Designing a minibinder against 2-dehydropantoate 2-reductase

The target is 2-dehydropantoate 2-reductase from Acidobacteriaceae: MRILTVGAGATGGYYGGRLAIAGRDVTFLVRGKRAEQLRQKGIEIVSPLGNAKLADPKLISADELKSTVPFDVVIISTKAYSLEAALDDIAPAIGTETILLPILNGMRHIDVLVDRYGRDRIVPGTVRIVSDMDAEGRIIQMTKLDAFTYGELDGGRSPRTEALLPIFSVFGFTTTLSDNVIGALWHKWWILSTMGAVCIVSGGTVGETVAQPYGAETAEAILRESVSIAAANGFPVDEAALAPHIHRMTEPGSTLTSSMYRDMTKGYPVEADHILGDMLARAKGAPVPLLKGAYVRLKVYEANRQK

The starting binder has 75 residues: MSRFLDDFAIDLLLKLQEALFFSDDDDINPDDIQNALEFFSDYPDDKFREFFQQIISEISSRFNSENNFFAYRFN

Structure prediction before any mutation:
């Protein structure tokens, strides 16, 4: 089984690296500085699970893909703002039986892939990992929170997703074949959108937000807006399941922030359209003025960043 | 946001905090948090470890010990 990993950053490099170290046939689509770095150093993982190194990773450029045979599985771990370019690059790698497995946050990447390749090619996934790349290009995994979840777009189990389970079941992460992967994506998405929007609207941590007049009310209202969009799309959250999230989003003194908010404060690119814009586009008439306010702030930031 | 700690170390700790607060109780293993602290004790910034302990203390206080978190998850 030939696996193409689109990128070798903190997420794709980790999962592709663990698969390759376990003896799976993994090739990394990389370019520029990362390709040179990997040729010199290989893939280095620093982890509480044990440090690991893939000394001679199989690398491929977009130009080299034009003369390759198709891959069996293509794992897509790019940022949303890089997705269209990545899809153009991988087109030669896609055969009639190729599985496209995106592991991005959000949902719009699913629609883009389905429109381009058809529903039958798409086996979506989602990951939970605490990792980043250091200045030396090492992948630093902080904890054993390393879930990898995948499943059929339409739900249920299939021969192809069952065949993938032993392939993806390697040392270094926990793999789950889900009967409802789209539900898992929505669950993660409304949580991410809530934390992002709370911090973006207030300009601070959860604790700083709730210390202000109307802060806790605003944080809970944002959470309920995000959940209402998920419900309008067939993924309702009952009050019992919601209560722990309300507690977390309104906790006094919490230092909690979202990664998207932190990227904004540092002047980095943000996934404003992919995380908040696309959720708003699916609101289906639900009143979501606070999410809109957060999105407007992010779009102003993006406009100013380009000046 | 303060710049007195290494930006990489701060960002990584804040990613951990975010992931732990988004996790269901069943997904949180307190031994993983303790092992991460011990494993990264040689990380070059002593403030990294101190800040990590502050985040863990905040997480632990949120999951009251007489209910679930300490009695069930943080043996």
């Amino acid at each position: 089984m030939r696996i193409l990993t689109v990128g070798a950053g903190a997420t794709g490099g980790y999962y592709g690296g663990r698969l390759a170290i376990a003896g799976r046939d993994v090739t990394f689509l990389v370019r520029g500085k990362r390709a040179e770095q990997l040729r010199q150093k290989g893939i280095e993982i620093v982890s509480p699970l044990g440090n690991a190194k893939l000394a001679d990773p199989k690398l491929i450029s977009a130009d080299e893909l034009k003369s390759t045979v198709p891959f069996d599985v293509v794992i897509i771990s790019t940022k949303a703002y890089s997705l269209e370019a990545a899809l153009d690059d991988i087109a030669p790698a896609i055969g009639t039986e190729t599985i496209l497995l995106p592991i991005l946050n959000g949902m719009r990447h699913i629609d883009v892939l389905v429109d381009r390749y058809g529903r039958d090619r798409i086996v979506p996934g989602t990951v939970r990992i605490v990792s980043d790349m250091d200045a030396e290009g090492r992948i630093i995994q902080m904890t054993k929170l390393d879930a990898f979840t995948y499943g059929e777009l339409d739900g249920g189990r299939s021969p192809r997703t069952e065949a993938l389970l032993p392939i993806f079941s390697v040392f270094g992460f926990t793999t789950t074949l889900s009967d409802n992967v789209i539900g898992a994506l929505w669950h993660k998405w409304w949580i991410l959108s809530t934390m992002g929007a709370v911090c973006i609207v207030s300009g601070g941590t959860v604790g700083e937000t709730v210390a202000q007049p109307y802060g806790a009310e605003t944080a809970e209202a944002i959470l309920r807006e995000s959940v209402s969009i998920a419900a309008a799309n067939g993924f309702p959250v009952d009050e019992a399941a919601l209560a722990p999230h309300i507690h977390r989003m309104t906790e006094p003194g919490s230092t909690l922030t979202s990664s998207m908010y932190r990227d904004m404060t540092k002047g980095y690119p943000v996934e404003a359209d992919h995380i908040l814009g696309d959720m708003l586009a699916r609101a289906k008439g639900a009143p979501v003025p606070l999410l809109k306010g957060a999105y407007v702030r992010l779009k102003v930031y993006e406009a100013n960043r380009q000046k | 946001m303060s710049r007195f700690l290494d930006d990489f170390a701060i960002d990584l700790l804040l990613k951990l905090q975010e992931a732990l607060f988004f996790s269901d109780d069943d997904d949180i293993n307190p031994d993983d948090i303790q092992n991460a602290l011990e494993f990264f004790s040689d990380y070059p910034d002593d403030k990294f470890r101190e800040f990590f302990q502050q985040i863990i203390s905040e997480i632990s206080s949120r999951f009251n010990s007489e209910n679930n978190f300490f009695a069930y998850r943080f043996n």

None of these binders has been made or tested, so all structures and outcomes are computed predictions.

What would you expect methionine in place of the binder's Leu16, phenylalanine in place of Glu18 and glutamate in place of Phe22 to do to binding? They are predicted to strengthen it, and this candidate becomes the baseline. All three lie in helix 1. Met16 adds contact with the target's Thr143. Phe18 gives up a salt bridge to target Arg262 but takes over Phe22's hydrophobic patch on the target (Ile191, Leu192, Met195), while Glu22 lies against the target's basic Arg128 and Lys188. No single change can be credited.

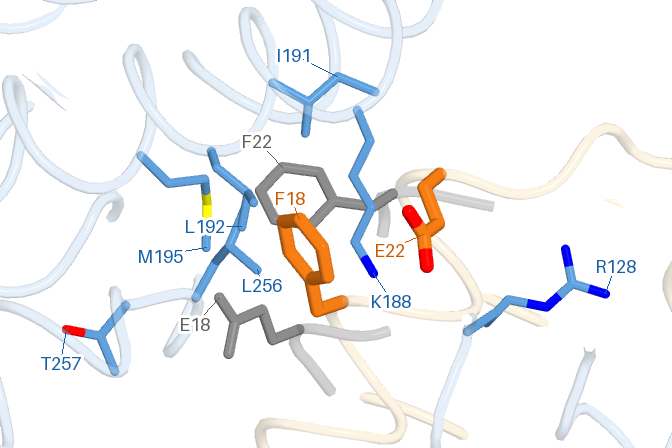
Phe18 and Glu22 near target Arg128, Lys188 and Met195, with old side chains gray, new ones orange and target residues blue. Each close-up shows one of several predicted models, with close polar atoms joined by dashes; only those that persist from model to model count as bonds in the text.

Gain, loss or no change from glutamate in place of Phe18? A predicted gain. The restored glutamate hydrogen-bonds to the target's Ser259 and regains the salt bridge with Arg262, suggesting that polar pairing outweighs hydrophobic packing here. The new baseline keeps Glu18 alongside Met16 and Glu22.

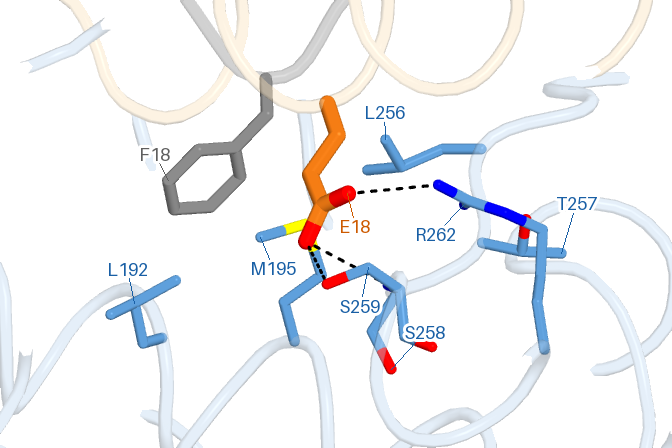
Glutamate replacing Phe18, near target Met195, Ser259 and Arg262.

Would you agree that tyrosine in place of Phe51 makes a better binder? Disagree; the prediction is about equal, and the baseline stays. Either ring rests on the target's Thr255 from helix 3, and the added hydroxyl finds no target partner.

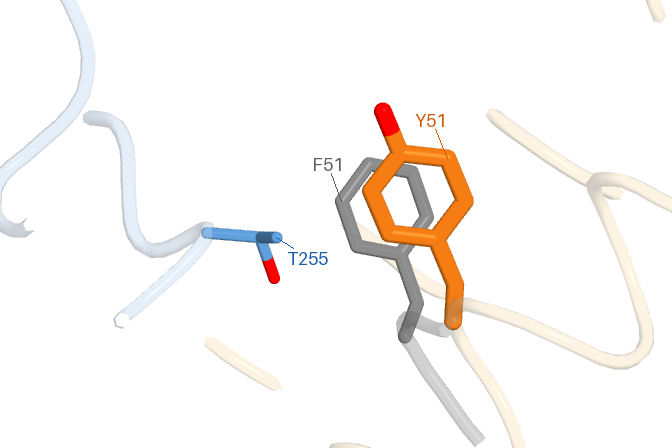
Tyrosine replacing Phe51, beside target Thr255.

Does glutamate in place of Asp27 weaken or strengthen the binder's grip? Neither; the modelled grip is essentially unchanged, so Asp27 stays. The loop aspartate only grazes the target's Leu145, whereas the longer glutamate forms a salt bridge with Arg128. The cost of ordering a flexible side chain may cancel the benefit.

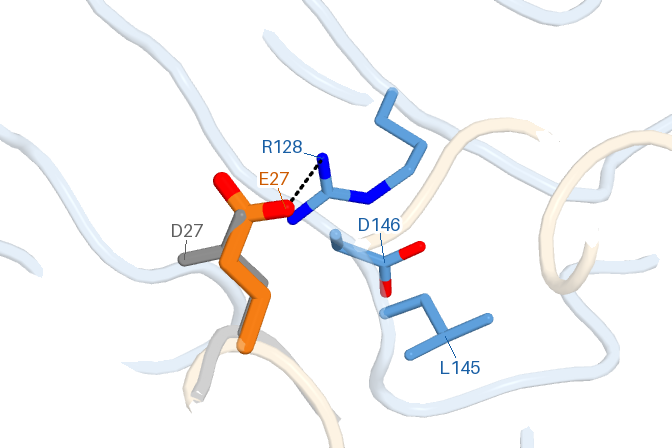
Glutamate replacing Asp27, near target Arg128 and Leu145.

What would you expect from lysine in place of Glu18, arginine in place of Glu22 and tyrosine in place of Asp32? Much weaker predicted binding. The candidate cannot be placed reliably on the target, so its contacts are unknown. In the baseline, these acidic residues meet the target's Arg262, Arg128 and Lys144, respectively. Reversing or removing their charges plausibly spoils the match with this basic surface.

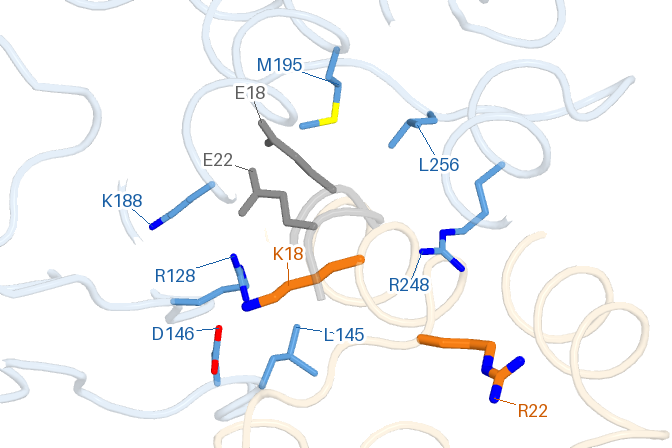
Lys18 and Arg22 laid onto the earlier design's pose, near target Arg128, Lys188 and Arg248.

Is it gain, loss or no change with tyrosine in place of Ala19? A large computed loss. The small helix 1 alanine sits against the target's Arg128. Tyrosine hydrogen-bonds to that arginine and reaches Val130 and Thr143, but binder Leu20 loses target Leu145. Despite its extra contacts, the ring may be too bulky for the helix to settle.

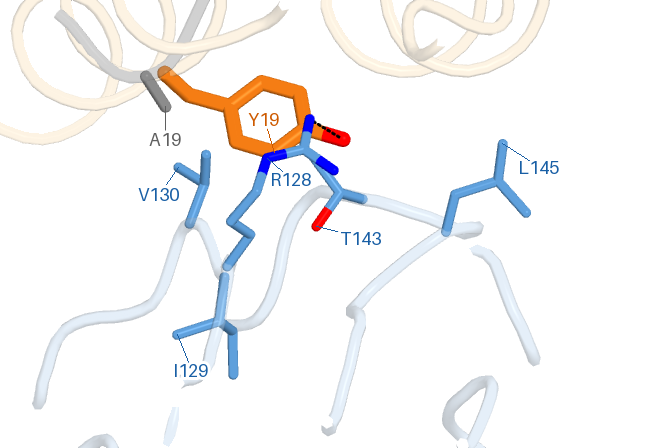
Tyrosine replacing Ala19, near target Arg128, Val130 and Thr143.

A candidate with leucine in place of Ala19, methionine in place of Glu22 and glutamine in place of Arg62 beats the baseline: agree or disagree? Disagree; it is predicted to bind worse. Leu19 spreads toward the target's Val130, Met22 covers the patch around Leu192, and Gln62 in helix 3 removes a like charge beside target Arg248. However, binder residues 22 and 23 lose their hydrogen bonds to target Arg128. Crowding at 19 or the missing acid at 22 could be responsible.

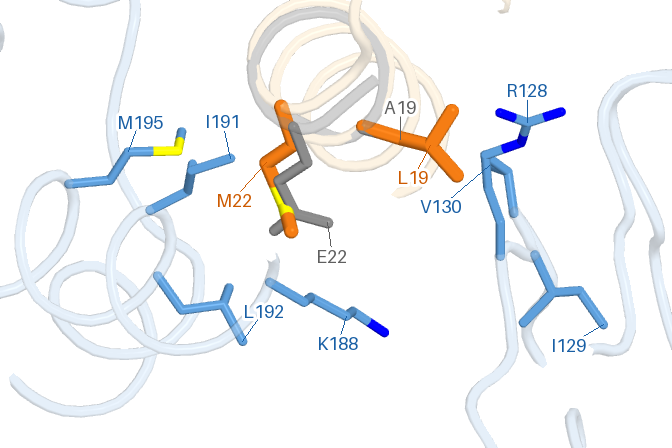
Leu19 and Met22 near target Arg128, Val130 and Leu192.

Does lysine in place of Gln54 loosen or tighten the grip? Neither, by prediction, and the baseline holds. Both side chains lean on the target's Thr255 from helix 3, and the new charge gains no partner.

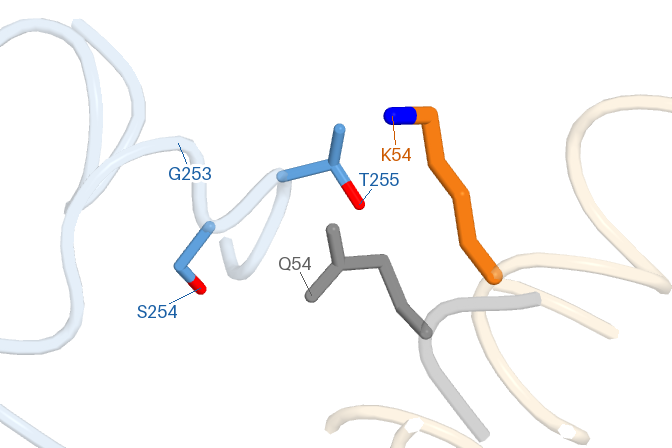
Lysine replacing Gln54, near target Ser254 and Thr255.

What, if anything, should phenylalanine in place of Leu12 and aspartate in place of Ser23 do to binding? They are expected to weaken it greatly. In the baseline, Leu12 in helix 1 nestles against the target's Ser131 and Ile140, while Ser23 in the following loop hydrogen-bonds to target Arg128. No dependable bound arrangement emerges for the candidate, so crowding by the ring is only a guess.

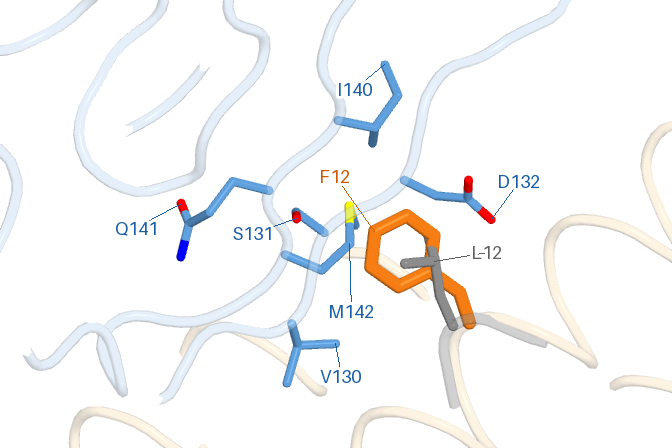
Phenylalanine replacing Leu12, near target Ser131, Ile140 and Met142.

Gain, loss or no change from serine in place of Glu22? A predicted loss. Serine still hydrogen-bonds to the target's Arg128 but no longer reaches Leu192, and binder Phe21 loses target Ile191. Glutamate's length, and its negative charge near basic residues, may both matter at this end of helix 1.

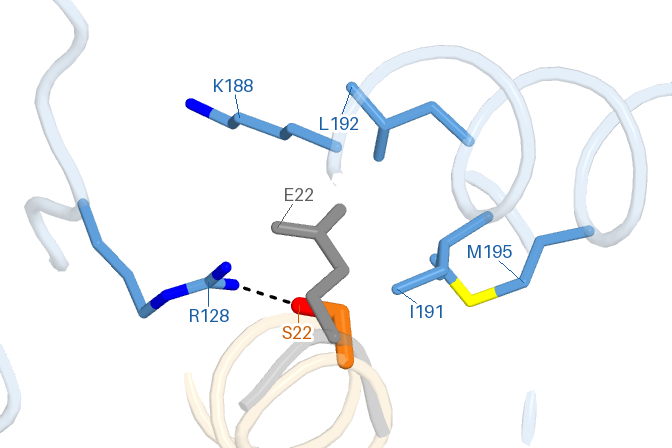
Serine replacing Glu22, near target Arg128, Lys188 and Leu192.

Would you agree that tyrosine in place of Ile33 improves on the baseline? Disagree; modelled binding is worse. This helix 2 position still touches the target's Leu145, but binder Leu20, Ala36 and Phe39 lose target Leu145, Met142 and Val46, respectively. The larger ring perhaps pushes its surroundings out of position.

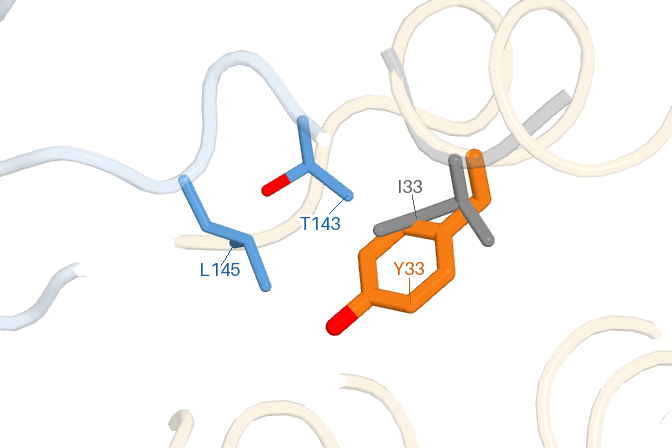
Tyrosine replacing Ile33, near target Thr143 and Leu145.

Is the grip weaker or stronger with glycine in place of Gln17, alanine in place of Glu18 and tyrosine in place of Phe21? It is computed to be far weaker. Shortening the helix 1 side chains removes hydrogen bonds to the target's Thr255 and Ser259 and the salt bridge to Arg262. Tyr21 trades target Met195 and Leu256 for His245. Glycine may also destabilize the helix, though these effects cannot be separated.

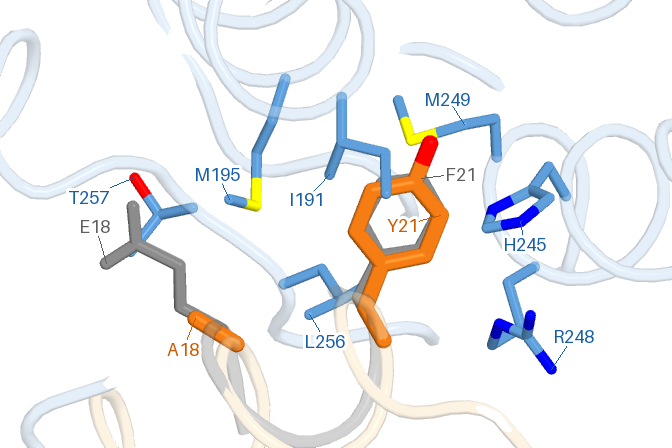
Ala18 and Tyr21 near target Met195, His245 and Leu256.

How would you expect binding to respond to isoleucine in place of Arg3, tyrosine in place of Glu22 and lysine in place of Arg62? It is predicted to weaken sharply. Ile3, near the chain's start, only brushes the target's Arg138, and Lys62 keeps a positive charge beside target Arg248. Tyr22 rests on target Lys188 and Leu192 but loses the backbone hydrogen bond to Arg128, making it a plausible but unproven cause.

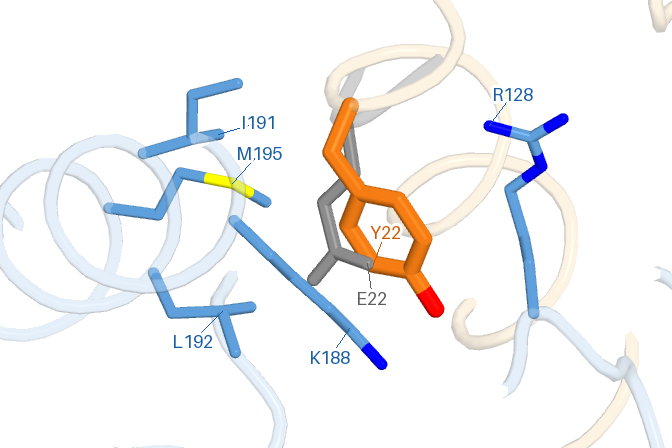
Tyrosine replacing Glu22, near target Arg128, Lys188 and Leu192.

Gain, loss or no change from valine in place of Glu22, valine in place of Phe39 and lysine in place of Glu58? A large predicted loss, with no trustworthy placement on the target. The baseline's Phe39, in helix 2, covers the target's Val46 and Pro48, while Glu22 and helix 3's Glu58 lie near target Arg128 and Arg248. Reduced packing and a more positive binder could both contribute.

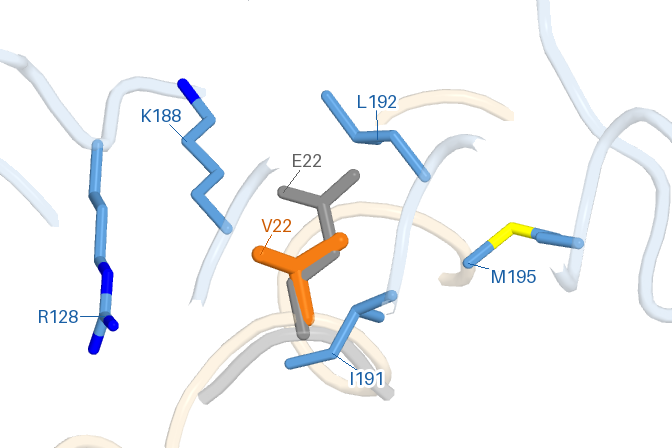
Valine replacing Glu22, near target Arg128, Lys188 and Leu192.

A candidate with lysine in place of Leu14 and tryptophan in place of Phe40 beats the baseline: agree or disagree? Agree; predicted binding is far better, and both changes join the baseline. Lys14 in helix 1 lies against the target's Arg262, as leucine does. Trp40 in helix 2 keeps contact with target Met142, reaches Ile140 and hydrogen-bonds to the Met142 backbone, which a phenylalanine ring cannot do. Binder Asn35 and Phe48 also gain contacts with target Pro48 and Met142. Tryptophan looks the likelier contributor, but neither change is tried alone.

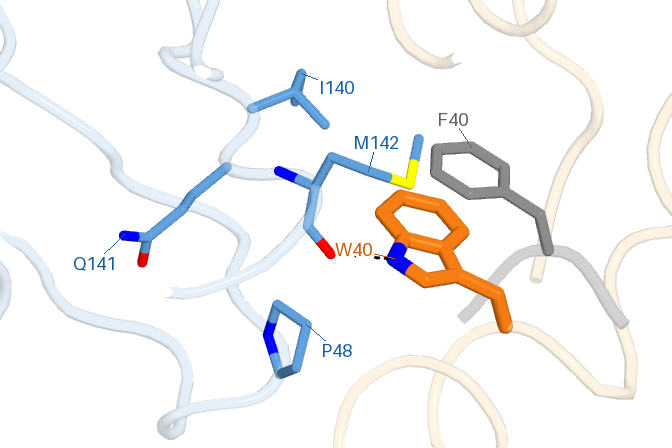
Tryptophan replacing Phe40, near target Pro48, Ile140 and Met142.

Do glutamine in place of Lys15, phenylalanine in place of Met16 and glutamine in place of Arg62 weaken or strengthen the grip? They greatly weaken the modelled grip. In helix 1, Gln15 exchanges a salt bridge with the target's Asp132 for a hydrogen bond and releases the Ser131 backbone. That loss may outweigh Phe16's added contact with target Leu145 and Gln62's removal of a charge beside target Arg248.

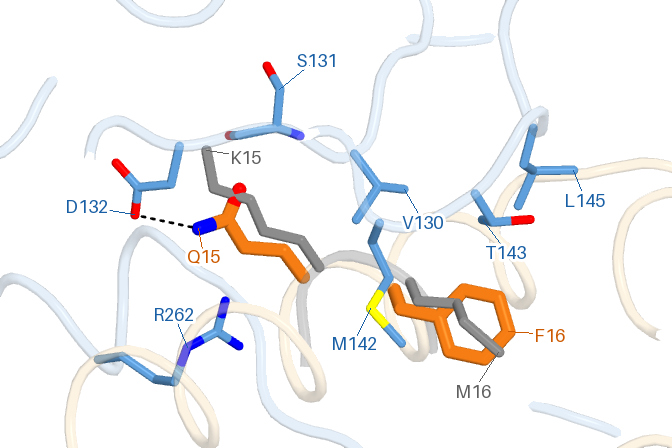
Gln15 and Phe16 near target Ser131, Asp132 and Met142.

The best design overall carries Lys14, Met16, Glu22 and Trp40, and is predicted to bind far better than the start: MSRFLDDFAIDLLKKMQEALFESDDDDINPDDIQNALEFWSDYPDDKFREFFQQIISEISSRFNSENNFFAYRFN

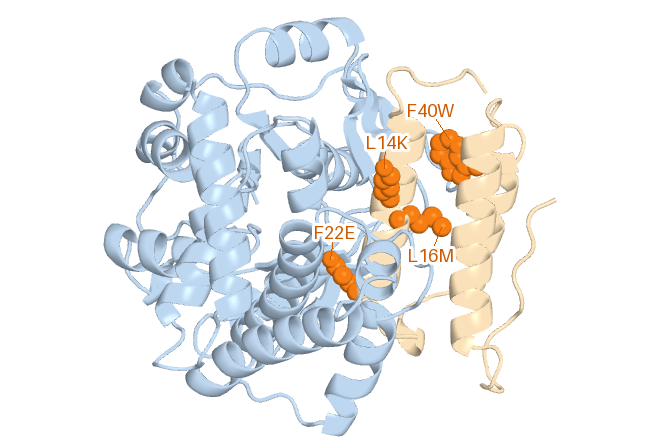
The final complex, with the target pale blue, the binder pale orange and side chains that differ from the start as orange spheres.

The predictions favor a helix 1 that matches the target's charges. Single changes support glutamate at binder position 18, facing target Ser259 and Arg262, and glutamate at 22, although the latter shows no steady contact in the final complex. Combined changes suggest keeping Lys15 for target Asp132, Gln17 for target Thr255, and Leu12, Met16 and Phe21 for hydrophobic packing. On helix 2, the favored design sets Phe39 against target Val46 and Pro48, and Trp40, introduced together with Lys14, against target Ile140 and Met142.

The predictions disfavor bulky replacements for binder Ala19 and Ile33 and, less certainly, positive charges at 18 and 22. The changes tried at 27, 51 and 54 make little difference. An added contact, even a salt bridge, does not ensure a predicted gain, and new packing seems most useful when the polar anchors of helix 1 stay in place.